# Substitutions in a helical minibinder against holo-[acyl-carrier-protein] synthase

Target, holo-[acyl-carrier-protein] synthase from Burkholderia pseudomallei: MAIYGIGTDLAQVSRIAAVLERTGGRFAEKVLGPDELRVFHARRARSEARGIAFLATRFSAKEAFSKAIGLGMHWPMTWRALQTLNRPSGEPYVVASGELAAWLDARGITARVTVSDERDYAVTFVVAEAPDHVAAARSGAAS

Starting minibinder, 63 residues: NKKEKRKIIRKEFQKILKESPKEFLKEVKKNPNLTEKEVKELQKKVEKKAVKKMKKVSKRFSQ

Folding the sequences together gives this model.
Amino acid sequence: MAIYGIGTDLAQVSRIAAVLERTGGRFAEKVLGPDELRVFHARRARSEARGIAFLATRFSAKEAFSKAIGLGMHWPMTWRALQTLNRPSGEPYVVASGELAAWLDARGITARVTVSDERDYAVTFVVAEAPDHVAAARSGAAS
Amino acid sequence: NKKEKRKIIRKEFQKILKESPKEFLKEVKKNPNLTEKEVKELQKKVEKKAVKKMKKVSKRFSQ
Repeated sequence: MAIYGIGTDLAQVSRIAAVLERTGGRFAEKVLGPDELRVFHARRARSEARGIAFLATRFSAKEAFSKAIGLGMHWPMTWRALQTLNRPSGEPYVVASGELAAWLDARGITARVTVSDERDYAVTFVVAEAPDHVAAARSGAAS
Repeated sequence: NKKEKRKIIRKEFQKILKESPKEFLKEVKKNPNLTEKEVKELQKKVEKKAVKKMKKVSKRFSQ
């Protein structure tokens, strides 16, 4: 296993709040997968700030992941196809679905995520790993 | 053995992965007037640094 790619993203919480308000909540529905959306609503019900912070972390994680795997937001990478969930311990992990999951499995790509957030910002980091020959083909051979 | 080396490498990667977002956030907070372009440049610098650290870890166990 070797590093396939790495990505990071920074999301300003106030910008996420503004987009959510401006779209009447539709931004969350377009970005979050079904499990993430359920958690978003639960957190938002406890406090608006907690909901918005959660949304910022998940938006950031999708951006960082898209960079790590080299696709950006192009097929099979879509906003809702990648979810970041938490284990009971609180540790974040990523789950891919549909065509994105198939694309990753075909290449043996696995990924890990970390999230660091404070009042004003959410920052995520994603490392993708793959078999040596797969990682070498990405990094060394544009040909 | 190779299985144990891989486990150590994964632990070192996790350490780098946890530290890098904190470094990025610290730099952004130090310079609150950064433009969007400057944030992207800082982001790339942090990514490059993390990749360099991870490559160094991998090289240490390649023999």

The site lies mainly on the target's β-strands. It has a nonpolar surface of I3, I6, L10, Y121, V123, F125 and V127, with polar T8 and T114 and charged R112, E118 and E129 nearby. Two binder helices lie across it. Helix 1 runs from target E129 past F125 to E118, while helix 2 follows the stretch from target T8 to I3.

All structures and binding effects here are computed, not measured. Each trial modifies the best design so far, called the parent, and is compared with it.

## Trial 1: S20D

Binder S20, in helix 1, rests against target F125. Basically, S20D pushes predicted binding downward, and the parent stays. The variant has no reliable pose, but a likely cost is placing a carboxylate, which prefers water, against an aromatic ring.

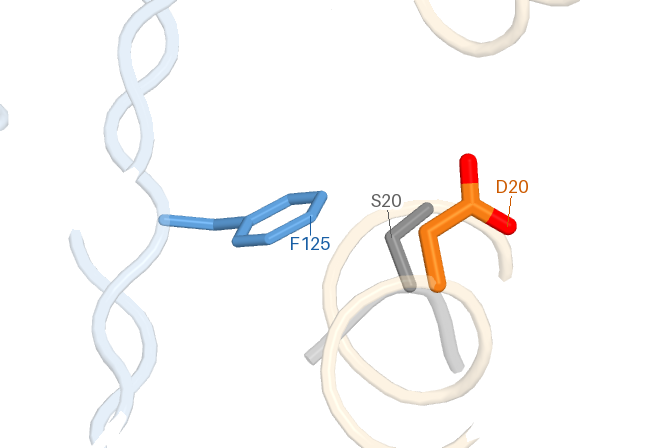
S20D beside target F125, with the old side chain gray, the new one orange and target residues blue. Here and below, any dashes link polar atoms that lie close in one sampled model; the description keeps to bonds found in a majority of the models.

## Trial 2: E47A+M54V

In helix 2, E47 lies against target G7 and T8 and hydrogen-bonds to the T8 backbone. Binder M54 touches target I3, I6 and V127. Computed for E47A+M54V: weaker binding to the target. The pair is dropped. Its placement is uncertain, and neither substitution can be blamed individually.

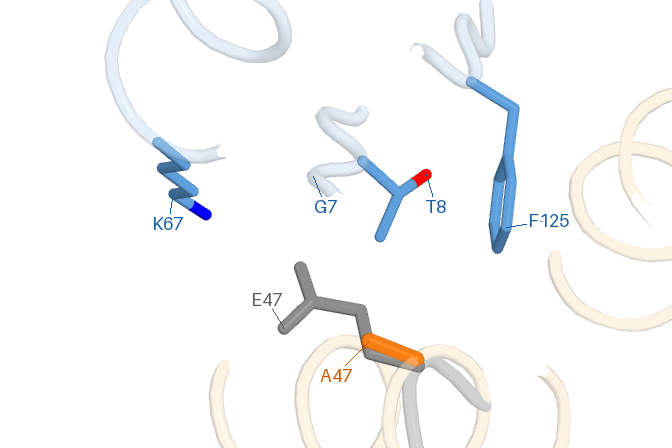
E47A, with the variant laid onto the parent's pose, near target G7, T8, K67 and F125.

## Trial 3: Q14A+Q43L+E47A

Q14, in helix 1, hydrogen-bonds to target R112, while Q43 and E47, in helix 2, both bond to the backbone of target T8. What this variant does to predicted binding, relative to the parent, is reduce it. No dependable pose emerges. Removing these polar side chains together may leave the helices poorly anchored, though their separate effects are unknown.

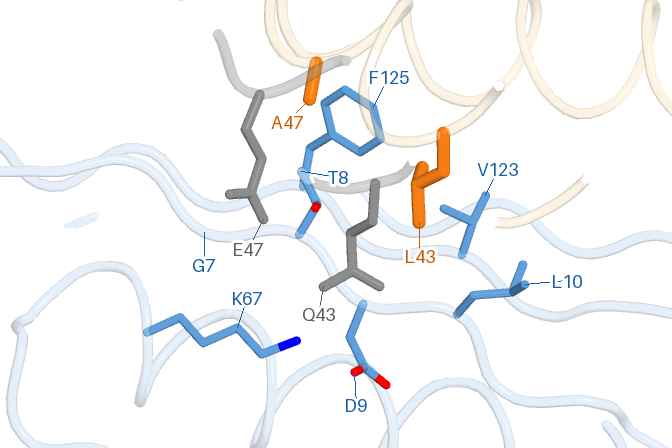
Q43L and E47A with nearby target residues, including T8, L10 and F125.

## Trial 4: F24W

F24, in helix 1, sits against target T8, L10 and V123. Introduced into this binder, F24W is a predicted setback for binding. The new contacts cannot be assigned with confidence; the larger indole may not fit a space that accommodates a phenyl ring.

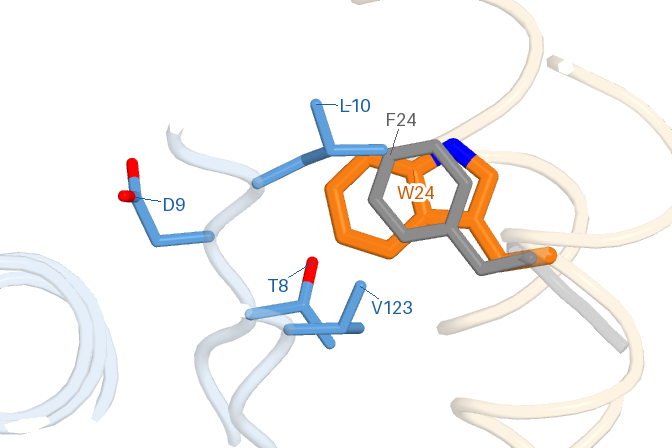
F24W among target T8, D9, L10 and V123.

## Trial 5: V28L

V28, late in helix 1, touches target L10 and Y121. Basically, V28L pushes modelled binding downward. The bound arrangement is unresolved. Since both side chains are nonpolar, leucine's extra length or different branching is a plausible cause.

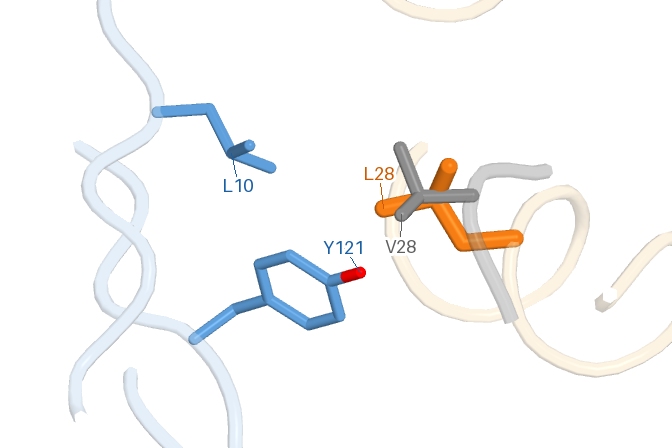
V28L next to target L10 and Y121.

## Trial 6: E47D+A50G+M54Y

Along helix 2, E47 meets target G7 and T8, A50 meets target F125, and M54 meets target I3, I6 and V127. Computed for E47D+A50G+M54Y: weaker binding. There is no trustworthy pose to explain it. Aspartate shortens the reach, glycine tends to loosen helices and tyrosine adds bulk, so any of them could contribute.

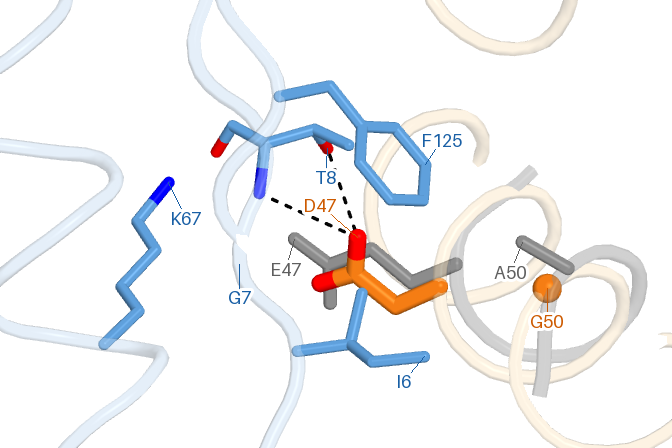
E47D and A50G near target I6, G7, T8, K67 and F125.

## Trial 7: P21F

P21, in helix 1, contacts target V123 and F125. What P21F does to predicted binding is reduce it, so the starting design remains the parent. The variant cannot be placed reliably. A large ring may hold the helix away from the sheet, or losing proline may alter the helix's shape.

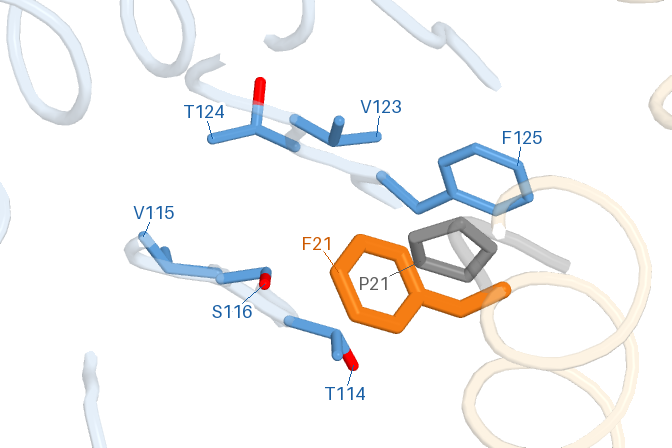
P21F with target residues including S116, V123 and F125.

## Trial 8: L25F

L25, in helix 1, lies against target E118, Y121 and V123. Introduced into this binder, L25F is a predicted improvement for binding, and the variant becomes the parent.

F25 keeps those partners and adds target S116 and D117, suggesting that a broad, flat ring covers this part of the sheet better. Elsewhere, binder V39 gains contact with target Y121, while binder P21, F24 and V28 each give up some packing.

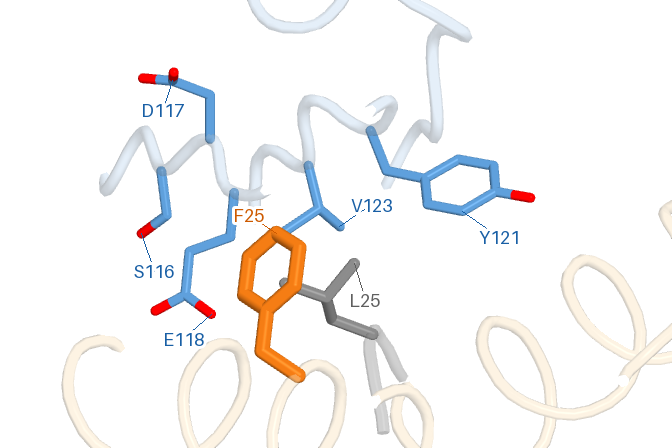
L25F against target S116, D117, E118, Y121 and V123.

## Trial 9: F13S+K29R

In helix 1, F13 touches target I3, V127 and E129, and K29 forms a salt bridge with target E118. Basically, F13S+K29R pushes predicted binding upward, and both substitutions carry forward.

S13 retains only target V127, while R29 keeps the salt bridge and also packs against target E118. Binder I9 now reaches target I3, and binder K5 pairs with target D132. Less bulk at position 13 may let the helix settle differently, or arginine may engage the acid better; the trial does not separate them.

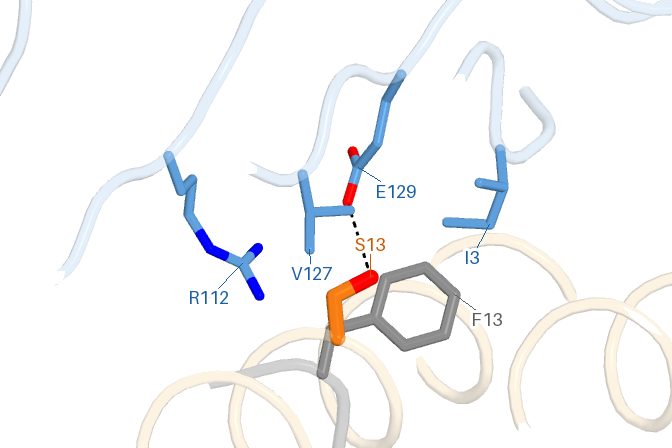
F13S near target I3, R112, V127 and E129.

## Trial 10: M54V

In this parent, M54 of helix 2 touches target I3 and I6. Computed for M54V: tighter binding to the target. The substitution is kept.

V54 holds both contacts, and binder V57 gains target I3. A compact nonpolar side chain may let the helix end lie closer. The loss in trial 2 therefore seems to depend on the accompanying E47A or on the earlier parent.

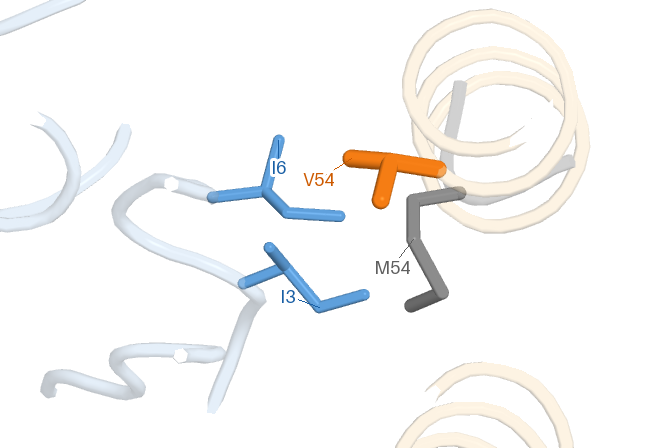
M54V beside target I3 and I6.

## Trial 11: L17H

L17, midway along helix 1, contacts target R112, T114, F125, V126 and V127. What L17H does to predicted binding, relative to the parent, is reduce it sharply. Leucine stays.

H17 hydrogen-bonds to target T114 but no longer touches V126 or V127. The polar ring's hydrogen bonds probably cannot repay the cost of burying it and losing nonpolar packing.

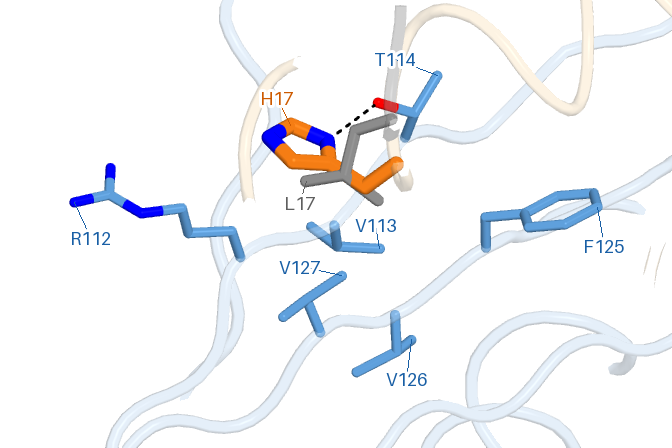
L17H among target residues including R112, T114, F125 and V127.

## Trial 12: S13Q

Binder S13 now touches target V127 and hydrogen-bonds to target E129. Introduced into this binder, S13Q is a computed improvement for binding, and it carries forward.

Q13 hydrogen-bonds to target R112 instead. Binder Q14 also bonds to that arginine, and binder R10 gains a salt bridge with target E129, although binder K5 and I9 lose contacts. Glutamine's longer polar reach likely helps organize this charged area.

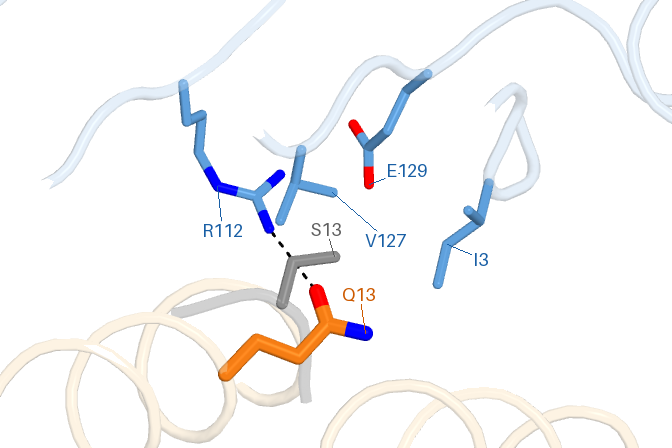
S13Q near target I3, R112, V127 and E129.

## Trial 13: Q43L

Q43, in helix 2, currently rests on target L10 and V123. Basically, Q43L pushes predicted binding downward, and glutamine is retained.

L43 touches target T8, D9, L10 and F125, so the contacts do not readily explain the loss. Glutamine hydrogen-bonds to target T8 in several other models, though not in this parent, and that capacity may matter.

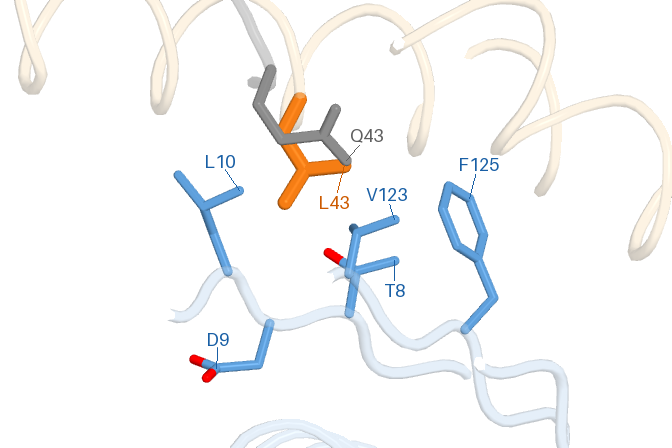
Q43L with target T8, D9, L10, V123 and F125.

## Trial 14: K26R+S58T

K26, in helix 1, has no persistent target partner, and S58, in helix 2, only grazes target I3. Computed for K26R+S58T: much weaker binding. Neither is kept.

T58 packs against target I3 and binder L17 gains target V127, which leaves this large drop unexplained. An effect on the binder's own helices is possible.

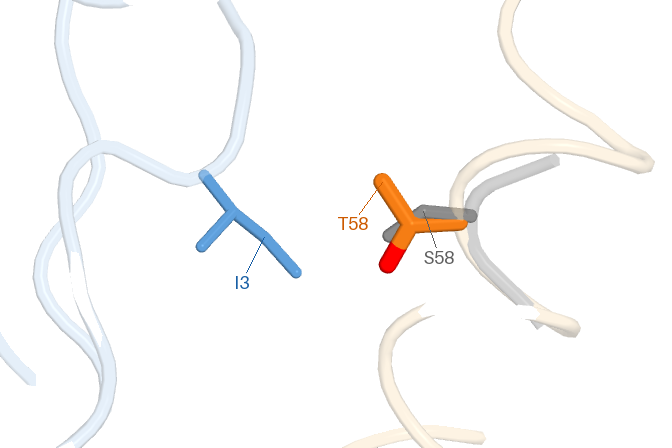
S58T beside target I3.

## Trial 15: R10H

R10, in helix 1, forms a salt bridge with target E129 but also lies against the positively charged target R112. What R10H does to predicted binding is essentially nothing, and the parent stays.

H10 touches both partners and hydrogen-bonds to target E129. Relief of charge repulsion may roughly offset the lost salt bridge.

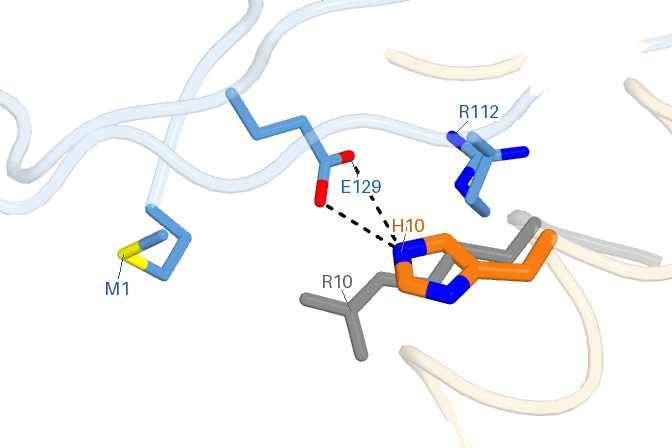
R10H near target M1, R112 and E129.

## Trial 16: R10H+R29K+E47A

Binder R10 again starts against target R112 and E129. Binder R29 pairs with target E118 and touches R119, while binder E47 lies on target T8 and F125. Introduced together, R10H+R29K+E47A is a predicted improvement for binding, and all three are kept.

H10 hydrogen-bonds to target E129, which gains a salt bridge from binder R6. K29 loses its salt bridge and sits near the like charge of target R119. A47 preserves the packing, and binder Q43 gains a hydrogen bond to target T8.

Since R10H alone is neutral, the gain appears to need at least one of the other substitutions. Unlike in trials 2 and 3, E47 has no hydrogen bond to lose in this parent, which may explain why alanine is now acceptable.

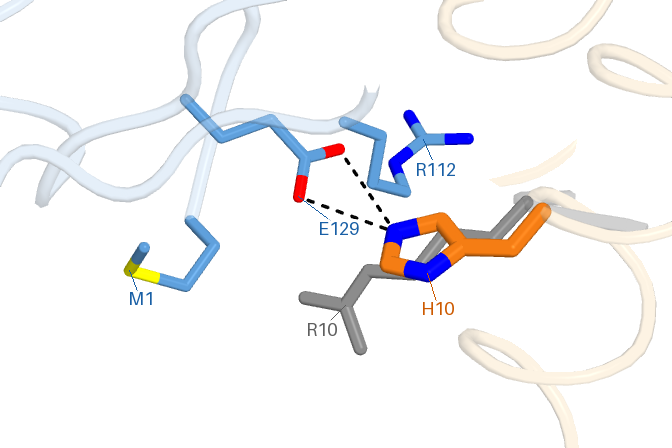
R10H with target M1, R112 and E129.

## The final design

The best design is the trial 16 variant: NKKEKRKIIHKEQQKILKESPKEFFKEVKKNPNLTEKEVKELQKKVAKKAVKKVKKVSKRFSQ

It carries R10H+F13Q+L25F+E47A+M54V relative to the start, with position 29 back to lysine. Its predicted binding is far better than the starting design's, and its interface is modelled with confidence.

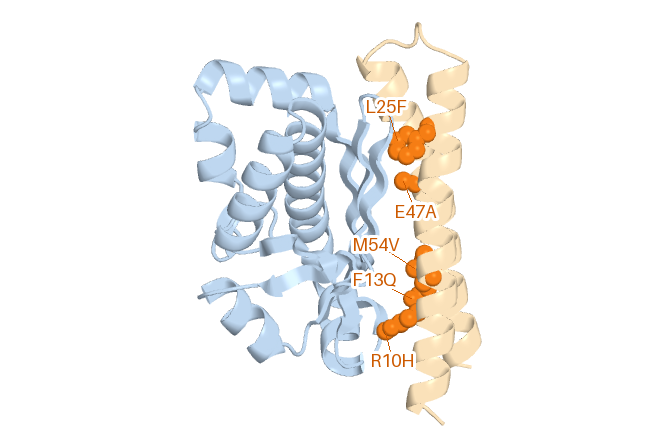
The final complex, with the target pale blue, the binder pale orange and side chains that differ from the start as orange spheres.

## What this target wants from a binder

The predictions favor a closely fitted nonpolar face on helix 1. Binder L17, S20 and P21 cover target F125, while binder F24, F25 and V28 cover the area around target L10, Y121 and V123. Position 25 benefits from an aromatic ring, but the larger residues tried at 21, 24 and 28 are disfavored. So are aspartate at 20 and, especially, histidine at 17.

Near target R112 and E129, the predictions favor polar partners: glutamine at binder position 13, and either histidine or arginine at 10. On helix 2, they favor glutamine over leucine at 43, beside target T8, and compact valine at 54, against target I6. Alanine at 47 is supported only in combination, and K26R+S58T is a pair to avoid.

Extra contacts alone do not ensure better predicted binding, and a substitution from an unfavorable combination can be worth retesting once the parent has changed.